Engineer: The target is a histidine phosphatase family protein from Bacillales, with this sequence: MKNIYLIRHCKAEGQEPEASLTCEGEHQAKELAKLLSSYSISLVITSPYKRAVDTIRSYCDLSHIPCITDARLQERVLSSVPMTDWMDKLRETYLDLDLAYEGGESSNEAMRRGMQVIEELQHRPECNAALITHGALMSLILKAYDPAFGFEEWLNLSNPDVYQIAIEEHKTTVSRIIAHKKNQLGQGES

The starting design is a 66-residue minibinder: GRISEDAYIDFEPLSPEIVRVVYTKNGRVLYDMRIYAQYLPGLEQLAEQKDVAGVEEALEFIDLMQ

Predicted complex (target, then binder):
């Protein structure tokens, strides 16, 4: 059995690769480290963007486990050119998965590179791994397991967000960990 | 600038590629973030039209595209 904890980075100050976490984001990262300590994670693979690395830094420092970067976990690139109608164009990429704009990636292209990381994990000895990525790529990886996961589901992601992908020989289960898991226990933690 | 009685959006170019956007509503800063300049023209168009709902939707999308 493989458990993959797919994680969207904590709240950040901007879109550029070097953008730091906000003060709120730094607090979220410390809380995330406490949450992750219960899952026996033995490998971390993160987007190389500063906000993703900073999201998991507290956990990696605390746990002393291997933490490596992988460019395939970077955010989905929508376009390299300005577009006044970019919101409509973004929405369309969830309807036509092969649609790509100038200088950008289609949803299928982004999904494929994210899934390569997960497929490679199947050949590794680690049973529990964390992948730190970004909102659009997270949604497209989840869409690979649940085709109904689309634009509206992307809109409902949080910073941070955590999904567990549990992979067995004949079954894969996807579960949202954060607020949904706490609510199901009936005892909220602040 | 001002886009309604209680909503303001301000843009500060930091480089050719990066713009700081500050959105204030009812005296509170709801967004203060750096965005890629490629998203600026669409956001400026909505602000020029005084489309508060459109501006808020665009900022939400940009925030999710980090």
């Amino acid at each position: 059995m493989k458990n993959i904890y797919l994680i969207r980075h904590c709240k950040a100050e901007g879109q550029e690769p070097e953008a730091s976490l906000t003060c709120e984001g730094e607090h979220q990262a410390k809380e995330l480290a406490k949450l992750l300590s219960s899952y026996s994670i033995s490998l971390v693979i993160t987007s190389p963007y500063k906000r993703a690395v900073d999201t998991i830094r507290s956990y990696c420092d605390l746990s002393h486990i291997p933490c490596i970067t992988d460019a395939r976990l970077q955010e989905r690139v929508l376009s390299s050119v300005p577009m006044t109608d970019w919101m409509d164009k973004l929405r369309e990429t969830y309807l036509d998965l092969d649609l790509a704009y100038e200088g950008g990636e289609s949803s299928n292209e982004a999904m494929r590179r994210g899934m390569q990381v997960i497929e490679e994990l199947q050949h590794r000895p680690e049973c529990n791994a964390a992948l730190i990525t970004h909102g659009a790529l997270m949604s497209l990886i989840l869409k690979a397991y649940d085709p109904a996961f689309g634009f509206e589901e992307w809109l409902n992601l949080s910073n941070p967000d955590v999904y567990q992908i549990a992979i067995e020989e004949h079954k894969t289960t996807v579960s949202r960990i954060i607020a949904h898991k706490k609510n199901q226990l009936g005892q909220g933690e602040s | 600038g001002r886009i309604s009685e209680d909503a303001y959006i301000d843009f500060e170019p930091l480089s050719p590629e990066i713009v700081r956007v500050v959105y204030t509503k009812n005296g509170r800063v709801l967004y203060d973030m750096r965005i890629y300049a490629q998203y600026l023209p669409g956001l400026e168009q909505l602000a020029e039209q005084k489309d508060v709902a459109g501006v808020e939707e665009a900022l939400e999308f940009i925030d999710l595209m980090q």

Where do they meet?

Analyst: The site is largely loops. A binder strand around positions 34 to 36 pairs with the target's E13 to E16 stretch, and the binder's first helix meets the loop around target S79. Its second helix lies against target W86, M87, W154 and L155, and its tail reaches target H9. All structures and binding effects here are computed predictions, not measurements. Each mutant is compared with the incumbent, the best design so far.

Engineer: Take M to R at position 65 with Q to Y at position 66. Binder M65 ends the second helix against target W86, L90 and W154. Binder Q66 touches target G14, and its backbone hydrogen-bonds to H9, R51 and H134. True or false: this mutant would outperform the start.

Analyst: False, it is predicted to underperform, so the start stays. Binder R65 keeps the tryptophans but loses target L90. Binder Y66 lies against target G14 and Q15, with backbone bonds to R8 and H9. A charge in a hydrophobic patch may be costly, but either change could be responsible.

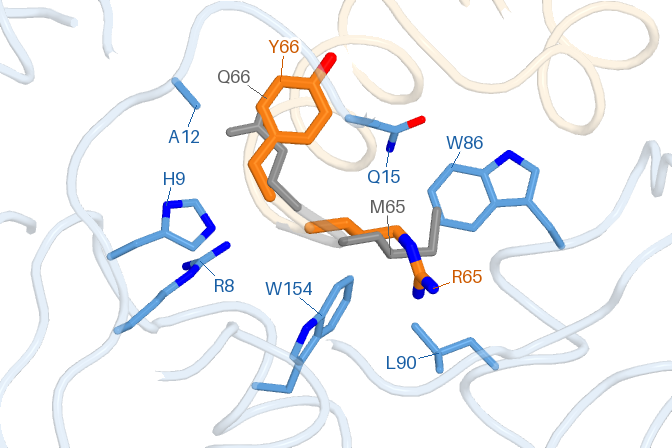
M to R at position 65 and Q to Y at position 66 near target H9, W86 and W154, with old side chains gray, new ones orange and target residues blue. These views use one predicted model apiece and draw its polar contacts as dashes; the text counts only contacts that most of the models share.

Engineer: Next come I to K at position 18 and R to H at position 34, both in strands. Binder I18 touches target E16, while binder R34 forms salt bridges with target E13 and E16. I claim this binds better. Agree or disagree?

Analyst: Disagree; it is predicted to bind far worse. Binder H34 keeps the backbone pairing and hydrogen-bonds to target E16, but the arginine's salt bridges go. Binder K18 makes its own with target E16 and E18, so the contacts don't readily explain so large a drop.

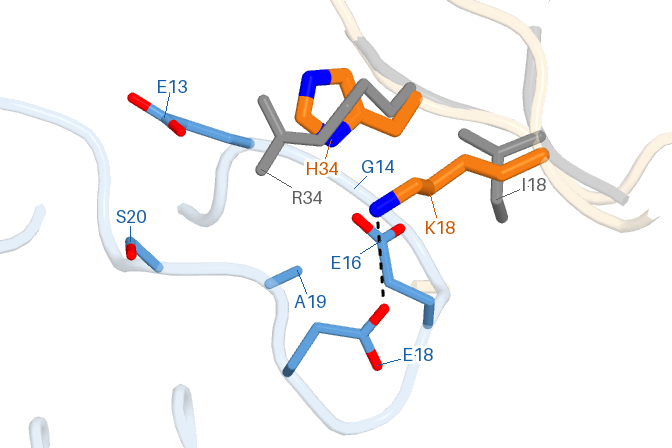
I to K at position 18 and R to H at position 34, near target E13, E16 and E18.

Engineer: Assess whether Q to I at position 66 alone damages binding. That is the terminal glutamine resting on target G14.

Analyst: It doesn't; modelled binding improves, and this becomes the incumbent. Binder I66 nestles against target A12, G14 and Q15. Its backbone still bonds to target H9, though not to R51 or H134. A compact hydrophobic side chain seems to fit this loop better.

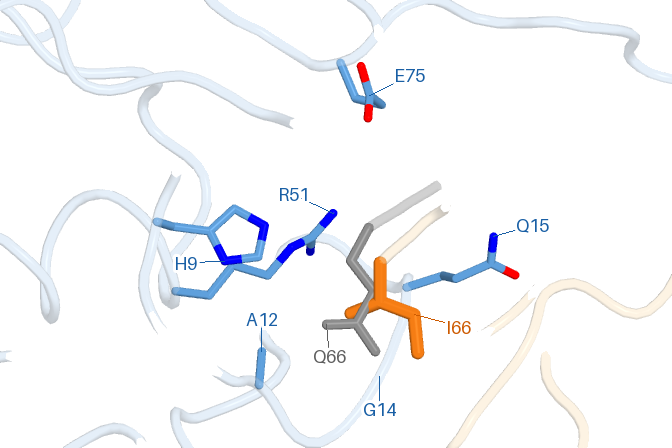
Q to I at position 66, with target H9, A12, G14 and Q15.

Engineer: In the first helix, binder Q38 hydrogen-bonds to the backbone of target S79 and pairs backbone to backbone with M83. Up, down or flat after Q to Y at position 38?

Analyst: Sharply down, in the prediction. The tyrosine leans on target L78 and S79 and keeps the M83 pairing, but the bond to S79 disappears. A bulky ring probably cannot reproduce glutamine's polar fit to this loop.

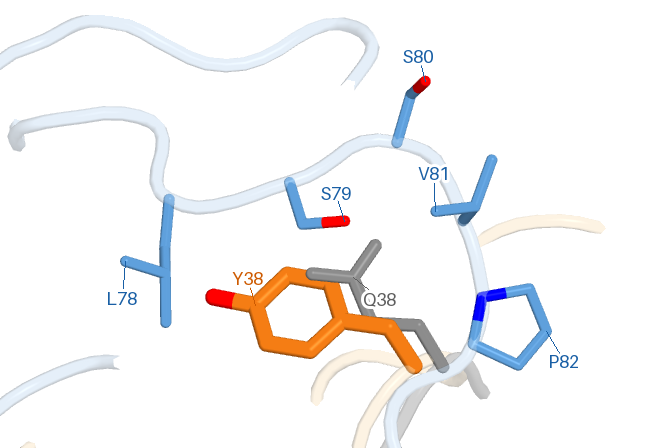
Q to Y at position 38, beside target L78 to P82.

Engineer: Now A to G at position 58 with F to S at position 61, in the second helix. The alanine touches target M87, and the phenylalanine touches W86, M87, F151 and L155. True or false: this beats the incumbent.

Analyst: False, the two are expected to tie, and a tie leaves the incumbent in place. Binder G58 only grazes target W86. Binder S61 hydrogen-bonds to that tryptophan and touches target M87, while binder L43 also comes against the tryptophan. These contacts may offset the lost ring.

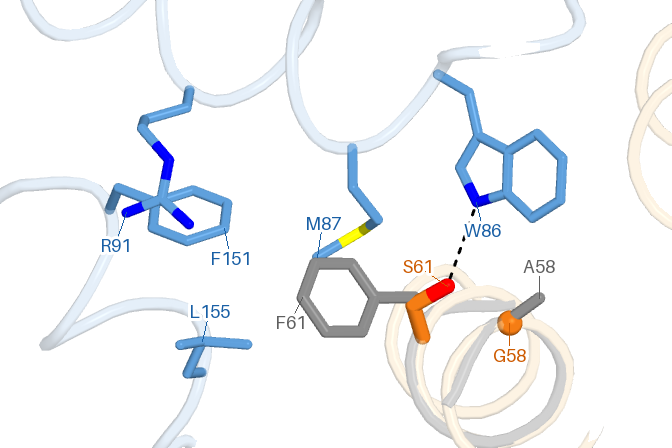
A to G at position 58 and F to S at position 61, facing target W86, M87 and F151.

Engineer: Binder D63, on the same helix, has a salt bridge to target K11. The claim is that D to Q at position 63 binds better. Do you agree?

Analyst: I disagree; computed binding is about equal. The glutamine loses the bridge and merely brushes target R8, suggesting that this charge pair adds little.

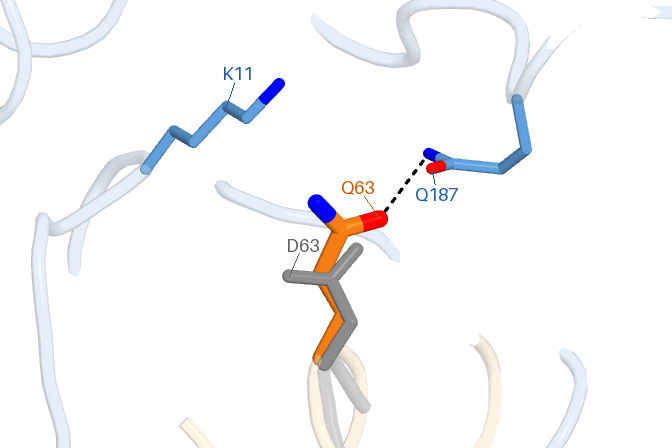
D to Q at position 63, with target K11 and Q187.

Engineer: Does L to V at position 30 damage binding? This strand residue has no lasting contact with the target.

Analyst: It doesn't; predicted binding is stable. Valine makes no lasting contact either, which probably explains the indifference.

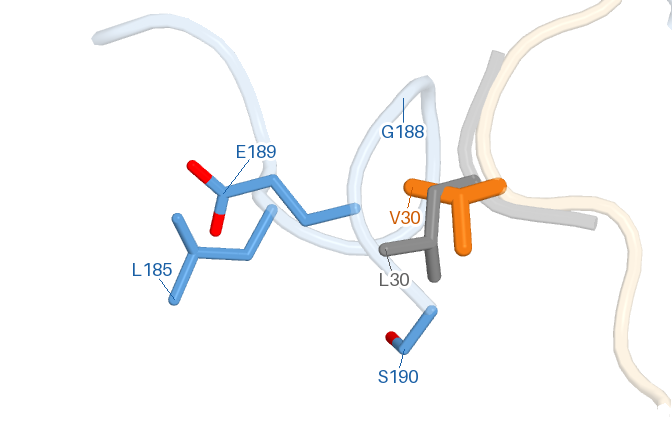
L to V at position 30, with target L185 and G188 to S190.

Engineer: Consider R to H at position 28 with Y to Q at position 36. Binder R28 has no regular target partner. Binder Y36 lies on target Q15 and E16 and exchanges hydrogen bonds with Q15. Up, down or flat?

Analyst: Down, as modelled. Binder H28 remains unengaged. Binder Q36 still touches target Q15 and bonds to it through its own backbone, but loses the bond to Q15's backbone and the E16 contact. That looser hold could matter, though neither change is isolated.

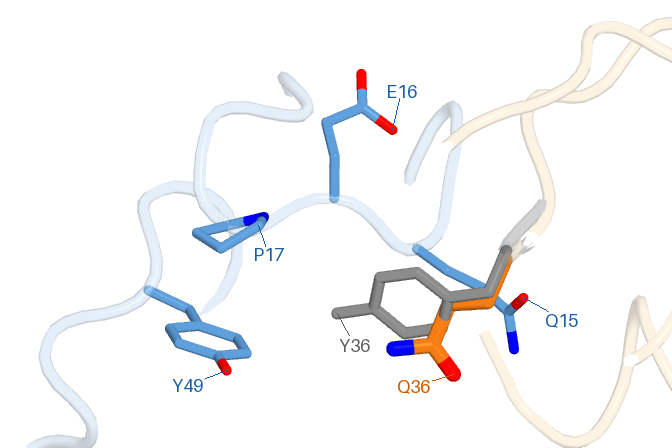
Y to Q at position 36, near target Q15, E16, P17 and Y49.

Engineer: Binder L64, in the second helix, sits against target W154 and L155, with a backbone bond to R8. True or false: L to F at position 64 would outperform the incumbent.

Analyst: False, it is predicted to underperform. Phenylalanine keeps the same partners, so the contacts offer no explanation. Perhaps its rigid ring fits less comfortably.

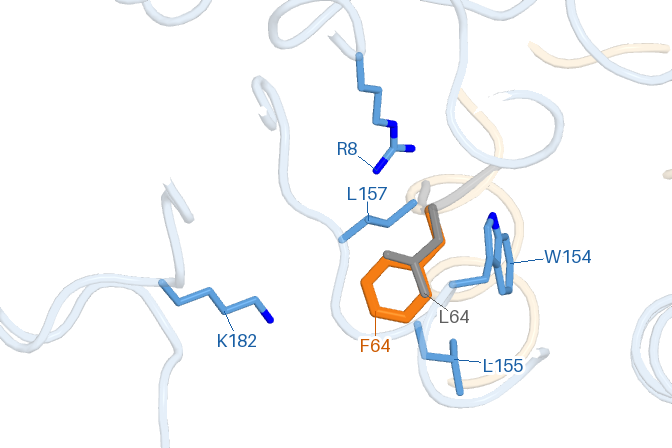
L to F at position 64, with target R8, W154 and L155.

Engineer: Nearby, binder I62 rests on target W86. I claim I to L at position 62 makes a better binder. Agree or disagree?

Analyst: Agree, it is predicted to bind better and becomes the incumbent. Leucine keeps target W86 and adds a backbone hydrogen bond to Q15. Binder I35 now touches target Q15, and binder E57 touches target M87. Moving the side chain's branch outward may let the helix settle more snugly.

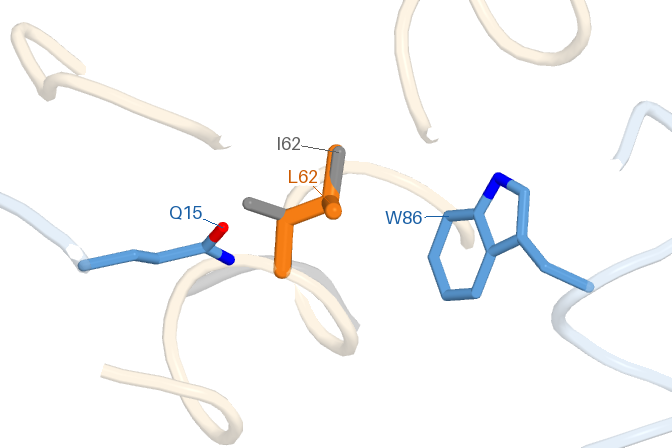
I to L at position 62, with target Q15 and W86.

Engineer: Assess whether R to S at position 34 with L to Q at position 64 damages binding. The arginine has salt bridges to target E13 and E16, and the leucine contacts W154 and L155.

Analyst: It doesn't; computed binding improves, and both changes carry forward. Binder S34 replaces the salt bridges with hydrogen bonds to target E16 and the E13 backbone. Binder Q64 keeps leucine's contacts and adds hydrogen bonds to the backbone of target W154, L155 and L157. An amide can both donate and accept such bonds, which may suit this spot, but this mutant alone cannot assign the credit.

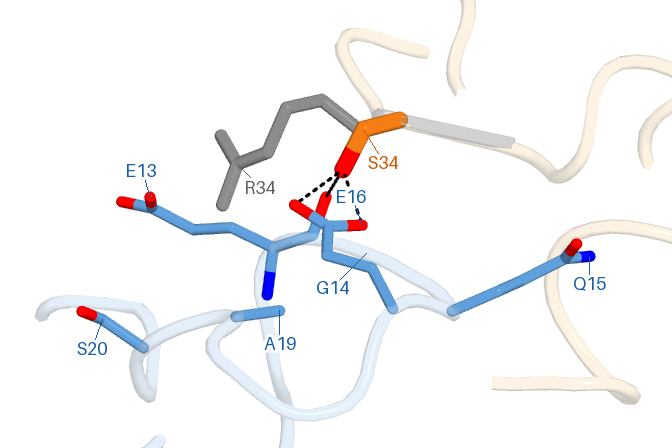
R to S at position 34, beside target E13 to E16.

Engineer: Then take the reversal, S to R at position 34, replacing the serine that bonds to target E13 and E16. Up, down or flat?

Analyst: Flat, in the prediction, so serine stays. The salt bridges return, and the backbone pairing with target E13 and Q15 persists. Since the two residues tie here, the preceding gain most likely comes from binder Q64.

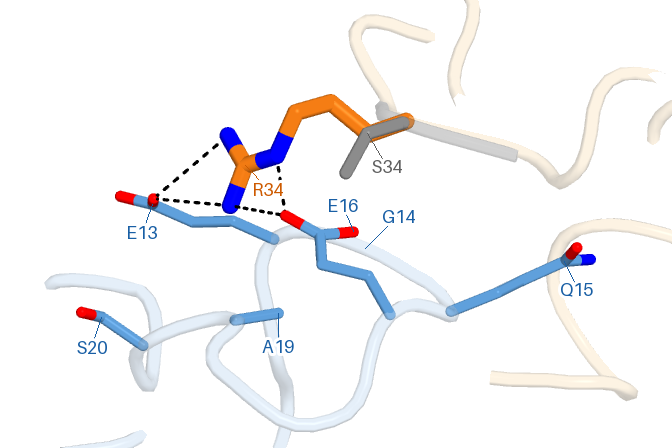
S to R at position 34, with target E13, Q15 and E16.

Engineer: True or false: Q to P at position 64 beats the incumbent. It replaces the glutamine bonded to the backbone of target W154, L155 and L157.

Analyst: False, it is expected to bind far worse. Proline retains the target W154 contact and the backbone bond to R8, but loses the amide's bonds and the L155 contact. It may also distort the helix, which would fit binder E57, A58 and E60 all losing contacts.

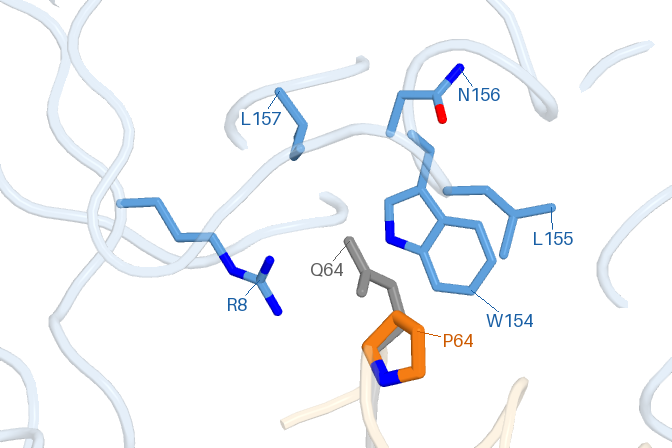
Q to P at position 64, near target R8 and W154 to L157.

Engineer: Now Y to K at position 36 with G to R at position 42. The tyrosine lies on target Q15 and E16, and the glycine, in the first helix, skims M83, T84 and W86. I claim it binds better. Agreed?

Analyst: No; modelled binding is about equal. Binder K36 keeps only its backbone bond to target Q15, while binder R42 reaches target T84. Either the tyrosine is dispensable here or the arginine compensates for its loss.

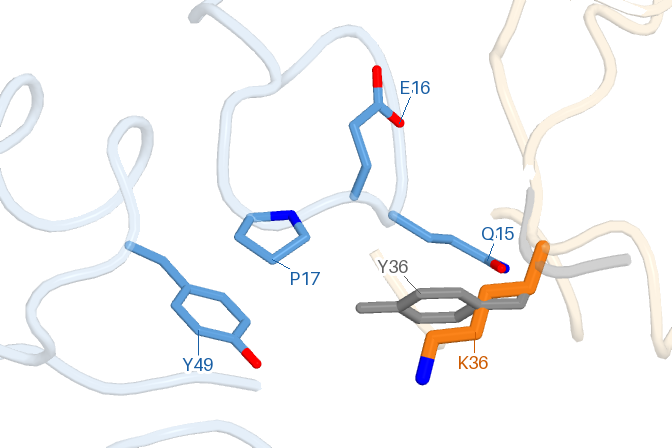
Y to K at position 36, with target Q15, E16 and Y49.

Engineer: Does Y to E at position 8 with S to R at position 34 damage binding? Binder Y8 is a strand residue without a consistent target contact, and the serine bonds to target E13 and E16.

Analyst: It doesn't; predicted binding holds steady, and the incumbent stays. Binder E8 finds no stable partner, and arginine again forms its salt bridges. This fits the earlier tie at position 34 and suggests the glutamate has little effect.

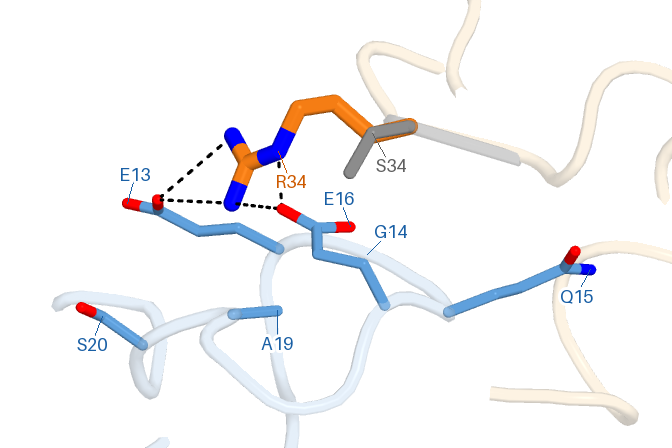
S to R at position 34, alongside the target's E13 to E16 loop.

Engineer: Up, down or flat after D to E at position 63, which lengthens the acid paired with target K11?

Analyst: Flat, as computed. Glutamate only brushes target R8 and K11. As with glutamine, losing the salt bridge has no evident cost, perhaps because water competes for these charges.

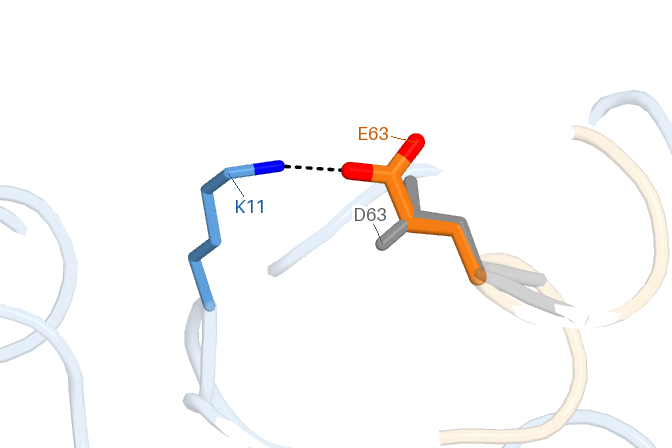
D to E at position 63, near target K11.

Engineer: Take I to T at position 35 with A to N at position 58. The isoleucine, on the pairing strand, touches target Q15, and the alanine touches W86 and M87. True or false: this outperforms the incumbent.

Analyst: False, it is predicted to underperform. Binder T35 hydrogen-bonds to target Q15, but neighbouring binder Y36 loses its own bonds to that residue. Binder N58 keeps target M87 and loses W86. Disturbed strand bonding or a larger polar group against the hydrophobic patch could each be responsible.

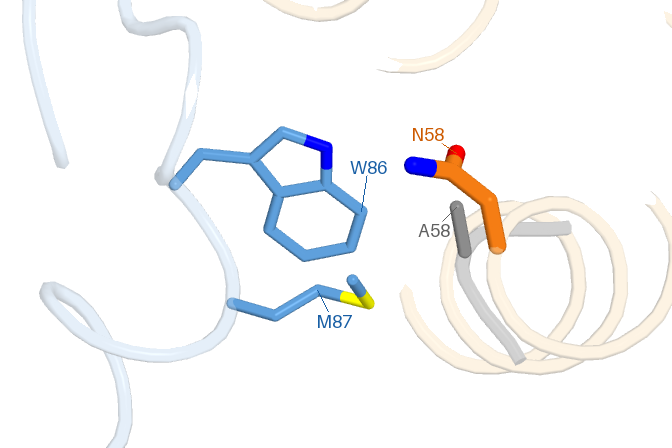
A to N at position 58, facing target W86 and M87.

Engineer: Consider I to N at position 18 with Q to F at position 38. The isoleucine touches target E16. The glutamine touches target V81 and bonds to the backbone of S79 and M83. I claim this binds better. Agree or disagree?

Analyst: Disagree; it is expected to bind worse. Binder N18 still touches target E16. Binder F38 lies on target S79, V81 and P82, without the hydrogen bonds. That echoes tyrosine at this position, although the change at 18 may contribute.

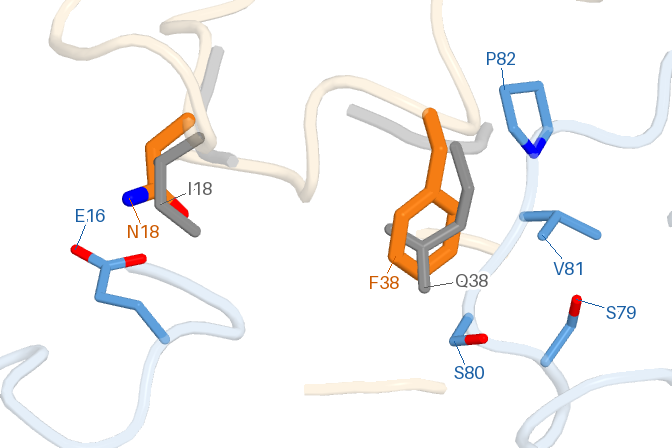
I to N at position 18 and Q to F at position 38, with target E16 and S79 to P82.

Engineer: Which design ranks best overall?

Analyst: The one carrying R to S at position 34, I to L at position 62, L to Q at position 64 and Q to I at position 66. It is predicted to bind far better than the start, with a confidently modelled interface: GRISEDAYIDFEPLSPEIVRVVYTKNGRVLYDMSIYAQYLPGLEQLAEQKDVAGVEEALEFLDQMI

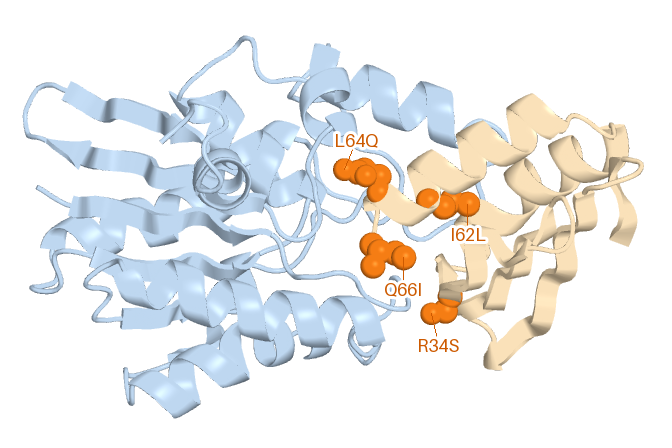
The whole final complex, with the target pale blue, the binder pale orange and side chains that differ from the start as orange spheres.

Engineer: So what does this target want from a binder?

Analyst: The predictions favor a second helix and tail with leucine at 62 against target W86, glutamine at 64 bonding to the target backbone around W154 to L157, and isoleucine at 66 against target A12, G14 and Q15. They also favor glutamine at 38 for the target's S79 loop, and a strand paired with target E13 and Q15, where serine and arginine serve equally at binder position 34. Binder positions 30 and 63 tolerate the substitutions seen, and extra salt bridges do not guarantee a gain.

They argue against aromatic rings at 38, and against phenylalanine or especially proline at 64. Keeping binder I18, I35 and M65 hydrophobic looks prudent too, though that evidence comes only from paired changes.